# Editing a minibinder against a GntR family protein

The target is a regulatory GntR family protein from Comamonadaceae.

Target sequence: MSDFFYRCAPEPCAPTTAPNLQPRALYEALADRVRERILAHELRPGEPISETALMHEYGVSRTPVRETLKLLHHEGLLTARPRRGMSVRILGTQEREEAMRLHRLLQTHASAHGVAFGAQPCQSLLGRILGMTELHLRLAYGPAFEGMLQKAQGQQGR

Starting binder: DRSEEIEEIKEAAARFLTRFFRAAYGGDFDEDALEDIYELISELLEELEEEARRRRRRRRRRQ

This is the structural model for those sequences.
Amino acid sequence: MSDFFYRCAPEPCAPTTAPNLQPRALYEALADRVRERILAHELRPGEPISETALMHEYGVSRTPVRETLKLLHHEGLLTARPRRGMSVRILGTQEREEAMRLHRLLQTHASAHGVAFGAQPCQSLLGRILGMTELHLRLAYGPAFEGMLQKAQGQQGR
Amino acid sequence: DRSEEIEEIKEAAARFLTRFFRAAYGGDFDEDALEDIYELISELLEELEEEARRRRRRRRRRQ
């Protein structure tokens, strides 16, 4: 599959005046792969992240691995534990409820006022906040999150 | 009505963003990260307030 498909997919927010023509840093490509595994719960909440295992699995040196983990930590997907390194972040029950509530309120606001969050939520402040809540809800619920969205949006099937 | 909706969104955003930074940084907040939280909340409120003013002007003009 060519990179054309990748260029057409929505991306996490970063305003730009040009298409993604610059070479991607190795750690950004690695971060995309690890993020997908975290959100799919292939790397489960609470699971420790081994730098050595990532180096082996992806055939990369330690520097891009460390930059990848730093990026994912800034996104709130990893947590640093003293003397234990990084692990996949666990959202507690209250944290998950707060994220779901904000997500629902923003969706209701968008519907009521014609504000479009669309496929590019990072294009507006409200869209950025919605994207953050969805990222963390996907972290917490993994593949089950899509089913939760269907229940929240349409309960006609009940 | 409108004021209650805006306040509810403000409170939910403040709780979510504050908790996000505490969880992500383990309680040792970088001052820049904390400022990002407050900036986002302030910008959200300004957008909601501006939308509310436009709706009030439209209602008064239509009456």

All structures and binding effects described here are computed predictions, not measurements.

## Trial 1: L44I+L48M

On the binder's second helix, L44 rests against target L126 and I129, and L48 against target H109. Relative to the starting design, our first incumbent, predicted binding deteriorates, so both edits are dropped. The variant has no reliable placement on the target. Both replacements are hydrophobic, which suggests that shape matters at one or both positions.

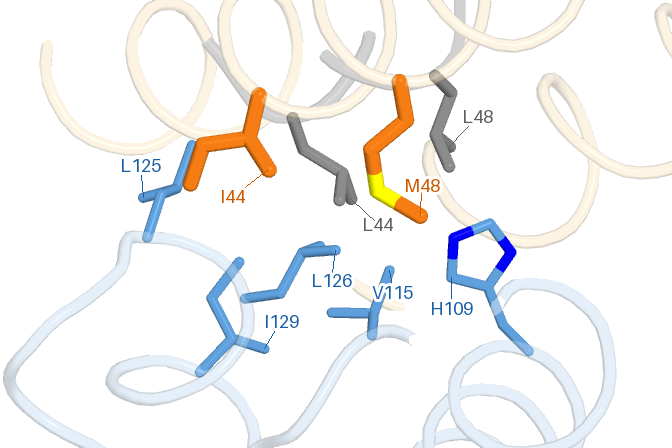
L44I+L48M overlaid on the earlier pose, with old side chains gray, new ones orange, and target residues including H109, L126 and I129 blue. These views use one predicted model apiece and draw its polar contacts as dashes; the text follows the consensus of the predictions, so the two can differ.

## Trial 2: A23E+A52V

A23, on the first helix, only grazes target R89, and A52, on the second, has no steady partner. The predicted consequence for complex formation is a large gain, and this variant becomes the incumbent.

V52 now packs against target H113, while E23 sits near target E95, an unfavorable pairing of negative charges. Elsewhere, binder R15 is no longer close to the similarly positive target R101. The added packing and that relief may outweigh the new repulsion, though neither edit is tested alone.

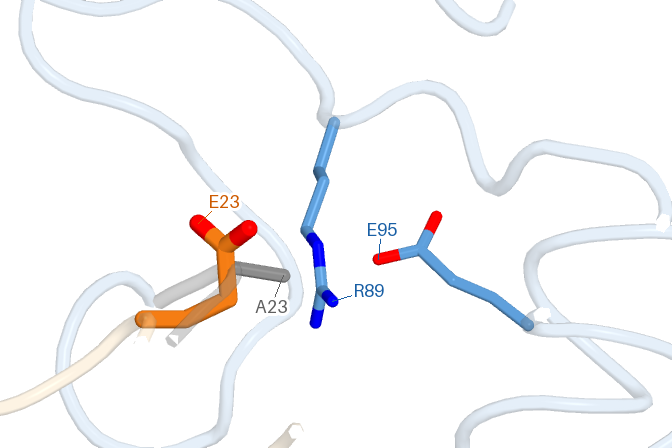
A23E beside target R89 and E95.

## Trial 3: E23N+E51N

E23 lies near the negative target E95, and E51, on the second helix, touches target V115. Judged against the incumbent, this variant's modelled hold is far firmer, and both edits are carried forward.

N23 hydrogen-bonds to target T79 and the backbone of L78, makes a backbone hydrogen bond to H73, and packs against T79 and R89. N51 keeps the V115 contact and hydrogen-bonds to target H109. Binder E5 and R19 also gain hydrogen bonds, to target H113 and Q94 respectively. Asparagine is neutral and can both donate and accept hydrogen bonds, so the pair plausibly trades repulsion for a polar network.

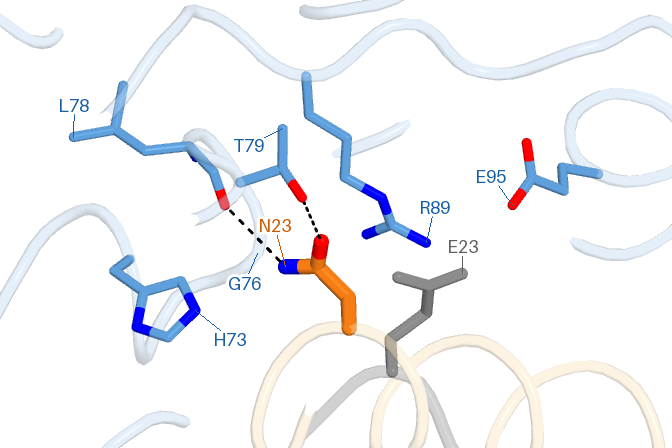
E23N among target H73, L78, T79, R89 and E95.

## Trial 4: I9L+E47N

I9, on the first helix, nestles against target L105, L106 and H109. E47, on the second, hydrogen-bonds to target S124 and the backbone of L125 and L126. Predicted binding deteriorates sharply, and the incumbent stays.

No dependable pose emerges. Glutamate suits the exposed backbone NH groups at the start of a helix, which a shorter, neutral asparagine may serve poorly. Leucine's different branching could also be responsible.

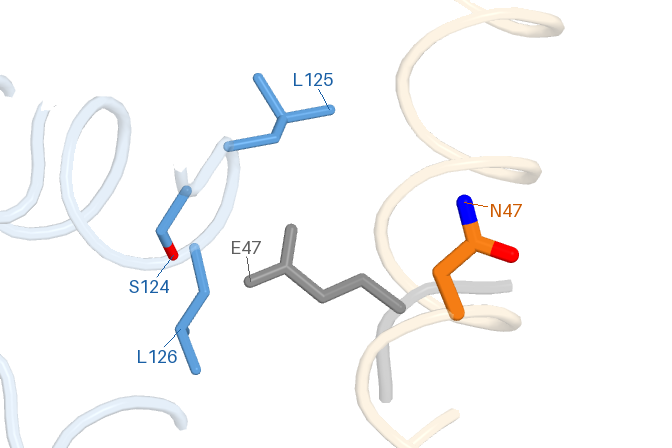
E47N overlaid on the earlier pose, with target S124, L125 and L126.

## Trial 5: R15M+F20L

On the first helix, R15 leans on target E98, and F20 touches target F5, E75, M132 and H136. The edits make little difference to predicted complex formation and are not kept.

M15 still meets E98, whereas L20 retains only F5. Binder E5 and R19 each lose a hydrogen bond too. The contacts do not explain why these losses cost so little.

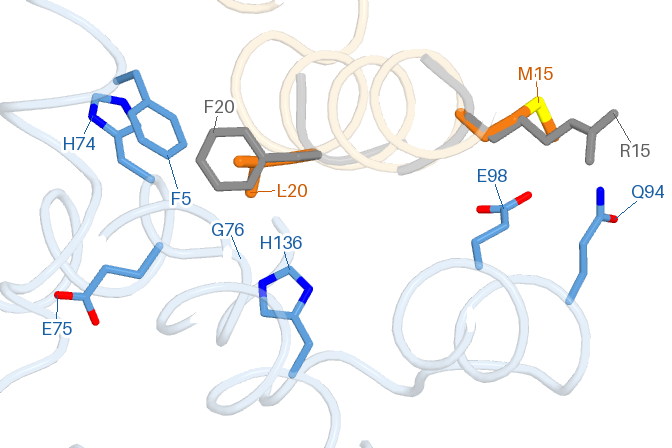
R15M+F20L with target F5, E75, E98 and H136.

## Trial 6: D1S+I9T

D1, at the binder's tip, has no lasting contact, while I9 meets target L105, L106 and H109. The variant's computed hold is far looser than the incumbent's, and it is discarded. Its placement is uncertain, but the likelier cause is putting a small, polar threonine against the target's leucines.

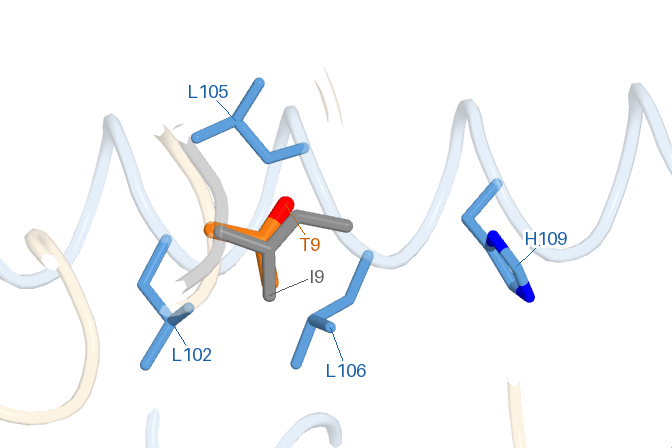
I9T overlaid on the earlier pose, with target L102, L105, L106 and H109.

## Trial 7: A12V+F20Y

A12, on the first helix, touches target R101 and L102, and F20 lies among target F5, E75, M132 and H136. Predicted binding persists essentially unchanged, so the incumbent remains.

V12 additionally reaches target E98 and L105. Y20 packs against target F4, F5 and M132 and hydrogen-bonds to the backbone of H74, but gives up E75 and H136. There seems to be room for larger side chains, with gains and losses perhaps cancelling.

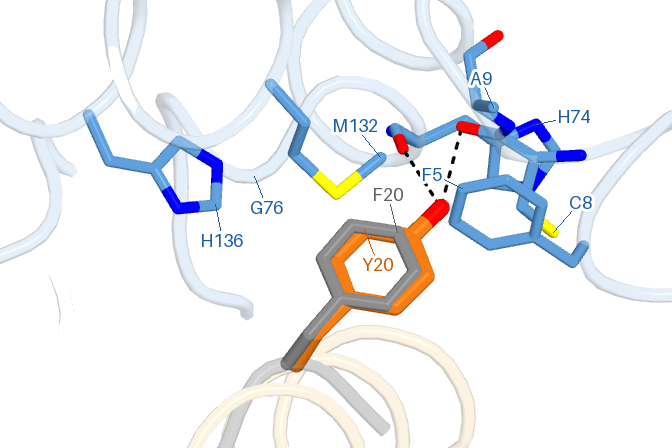
F20Y with target F5, H74, M132 and H136.

## Trial 8: E5D+R55K

E5, early in the first helix, hydrogen-bonds to target H109 and H113. R55, late in the second, also touches H113. No real difference in complex formation is predicted, and neither edit is adopted.

The shorter D5 loses steady contact, while K55 keeps H113 and hydrogen-bonds to the backbone of target A112. Either the new bond compensates, or E5's bonds contribute little.

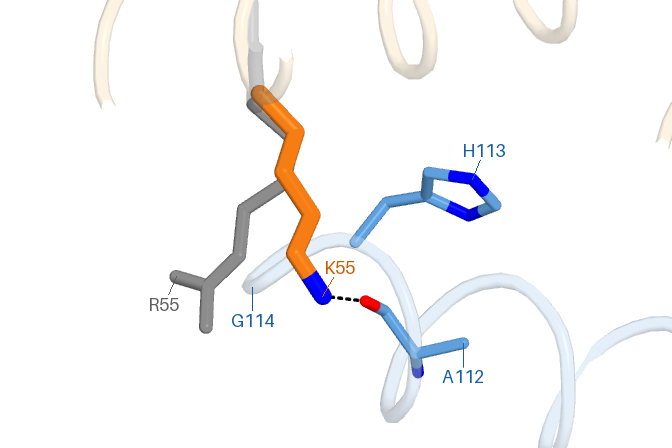
R55K beside target A112, H113 and G114.

## Trial 9: E8D+R15Q

E8, on the first helix, forms a salt bridge with target R101 and touches L105, while R15 rests on target E98. The expected hold is neither firmer nor looser, and the incumbent stands.

D8 keeps L105 but loses the bridge, and Q15 still touches E98. The bridge may be worth little, as is common where water competes for charged groups.

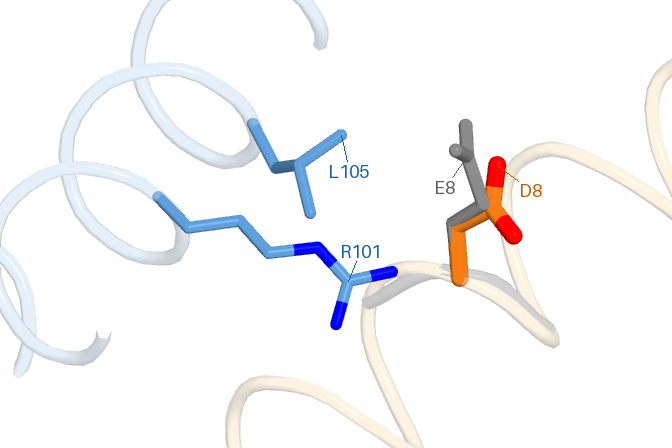
E8D with target R101 and L105.

## Trial 10: N23H+D36M

N23 hydrogen-bonds to target H73, L78 and T79, while D36, on the second helix, has no regular partner. Modelled binding stays about level with the incumbent's, and the edits are set aside.

H23 keeps the bond to L78's backbone and the packing against target T79 and R89, but loses the other two bonds. M36 reaches target S2. Histidine, polar and mostly neutral, appears an adequate substitute, although M36 could mask a cost.

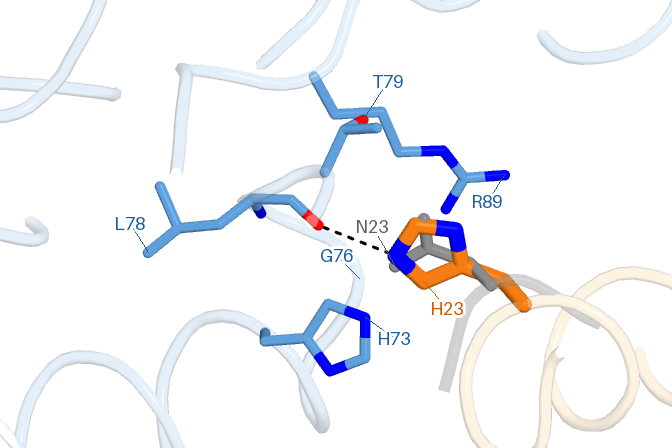
N23H among target H73, L78, T79 and R89.

## Trial 11: R15K+F20L

R15 contacts target E98, and F20's ring spans target F5, E75, M132 and H136. The predicted effect on complex formation is negligible, leaving the incumbent in place.

K15 keeps E98, and L20 again touches only F5. With methionine, glutamine and lysine all tolerated in their pairings, position 15 seems not to need a charge.

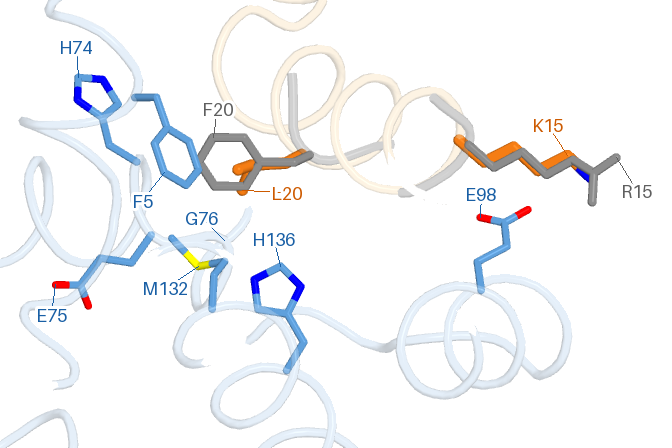
R15K+F20L with target F5, E75, E98, M132 and H136.

## Trial 12: E47P+R59E

E47 hydrogen-bonds to target S124, L125 and L126, while R59, near the binder's end, has no stable contact. Against the incumbent, the predicted hold is much looser, and the pair is dropped.

No trustworthy pose is found. Proline cannot make glutamate's side-chain bonds and tends to disrupt helices, making it the stronger suspect, though the charge reversal at 59 may contribute.

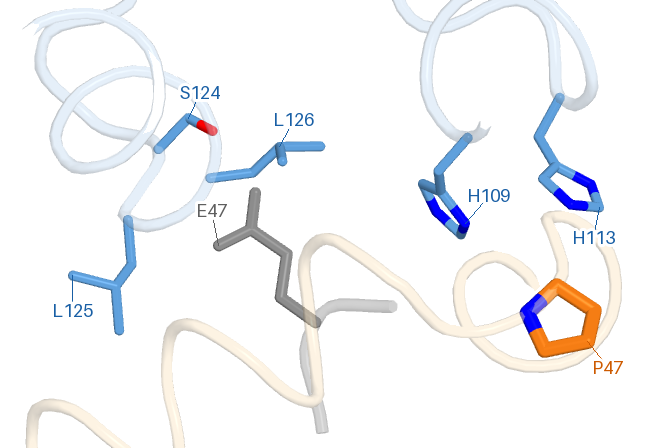
E47P overlaid on the earlier pose, with target H109, S124, L125 and L126.

## Trial 13: I9F+R55Y

I9 sits against target L105, L106 and H109, and R55 against target H113. Computed binding deteriorates greatly, so the incumbent is retained. The new contacts cannot be read reliably. Phenylalanine may be too bulky for position 9, but tyrosine's part cannot be separated out.

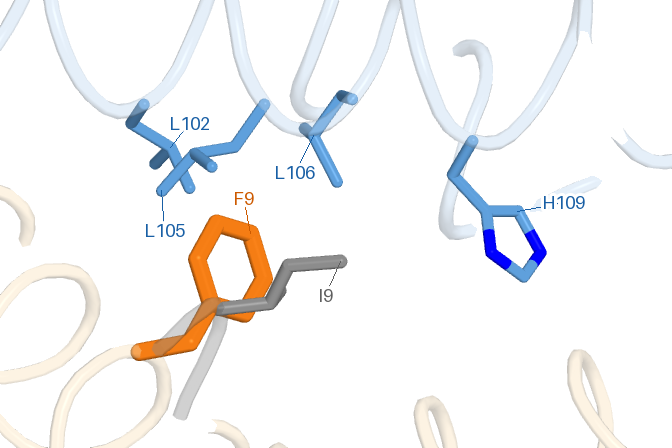
I9F overlaid on the earlier pose, with target L102, L105, L106 and H109.

## Trial 14: F16I+N23H

F16, midway along the first helix, fits among target A99, L102, M132, T133 and H136. N23 bonds to target H73, L78 and T79. The predicted result is a large loss in complex formation, and neither edit is kept.

The variant has no convincing pose. Since N23H is tolerated in trial 10, suspicion falls on F16I: isoleucine probably cannot fill the space the ring occupies between two target helices.

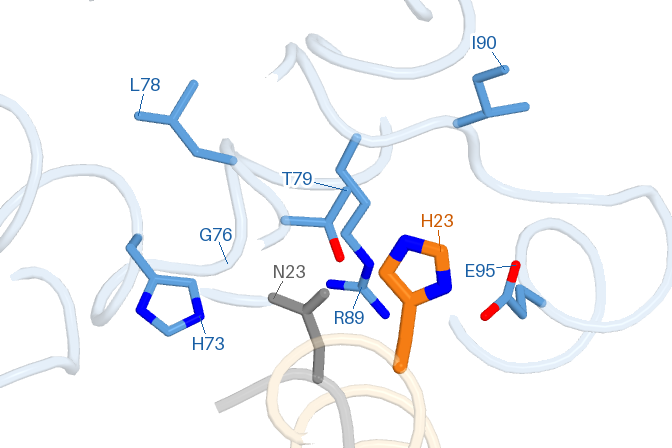
N23H overlaid on the earlier pose, with target H73, L78, T79 and R89.

## Trial 15: F21Q+N23H

F21, on the first helix, packs with target F4 and F5, and N23 bonds to target H73, L78 and T79. The modelled hold is far looser than the incumbent's, and the variant is discarded.

Its placement is again unresolved. Given the earlier tolerance of H23, the likelier explanation is that polar glutamine breaks up an aromatic cluster.

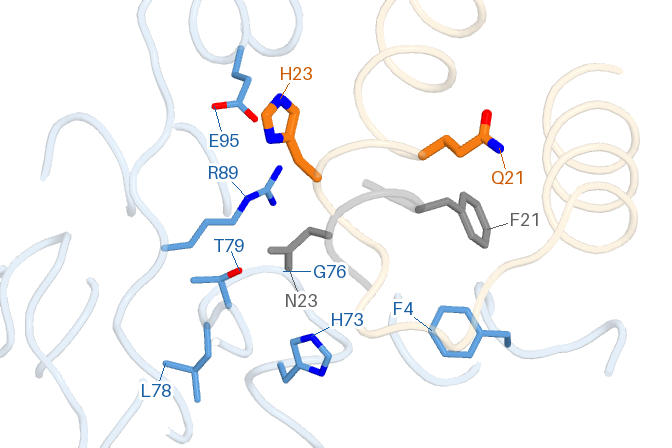
F21Q+N23H overlaid on the earlier pose, with target F4, H73, T79 and R89.

## Trial 16: I9M+V52S

I9 touches target L105, L106 and H109, and V52 touches target H113. Predicted binding deteriorates steeply, and the incumbent stays.

There is no reliable pose to inspect. Leucine, threonine, phenylalanine and methionine at position 9 all accompany large losses, suggesting a need for both isoleucine's shape and its hydrophobicity. Each comes with a second edit, however, and here serine may forfeit valine's packing.

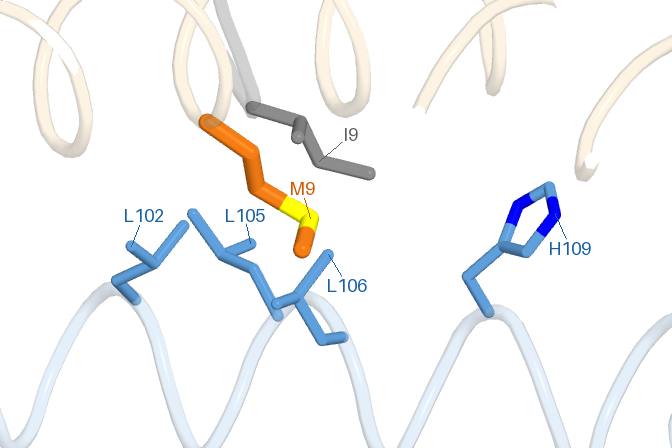
I9M overlaid on the earlier pose, with target L102, L105, L106 and H109.

## The resulting design

The best design comes from trial 3. It carries A23N+E51N+A52V relative to the start and is predicted to bind far better, with a confidently modelled interface.

Final binder: DRSEEIEEIKEAAARFLTRFFRNAYGGDFDEDALEDIYELISELLEELEENVRRRRRRRRRRQ

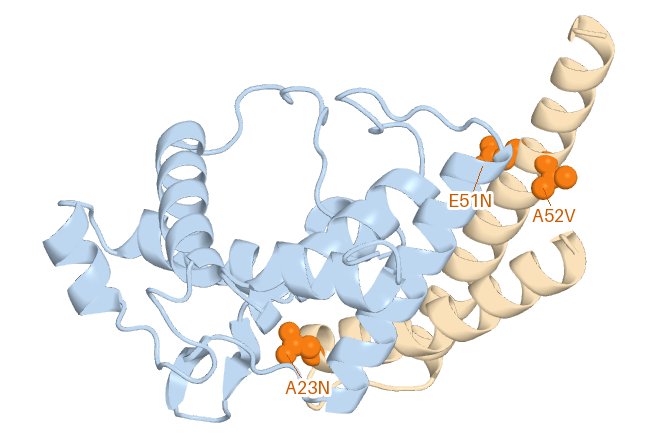
The whole final complex, with the target pale blue, the binder pale orange, and side chains that differ from the start as orange spheres.

## What this target wants

As far as paired edits can show, the predictions favor a closely fitted hydrophobic face: I9 against target L105 and L106, F16 between target L102 and M132, and F21 beside target F4 and F5, supported by binder L44 and L48.

Around that face, they favor E47 bonding to target S124 through L126, a neutral polar residue at 23 near target T79, N51 by target H109, and V52 against target H113. Binder positions 5, 8, 12, 15 and 20 accept the replacements tried without predicted benefit, as does 55 with lysine.

The predictions argue against reshaping I9, removing the rings at 16 or 21, putting asparagine or proline at 47, or leaving a negative charge at 23 beside target E95.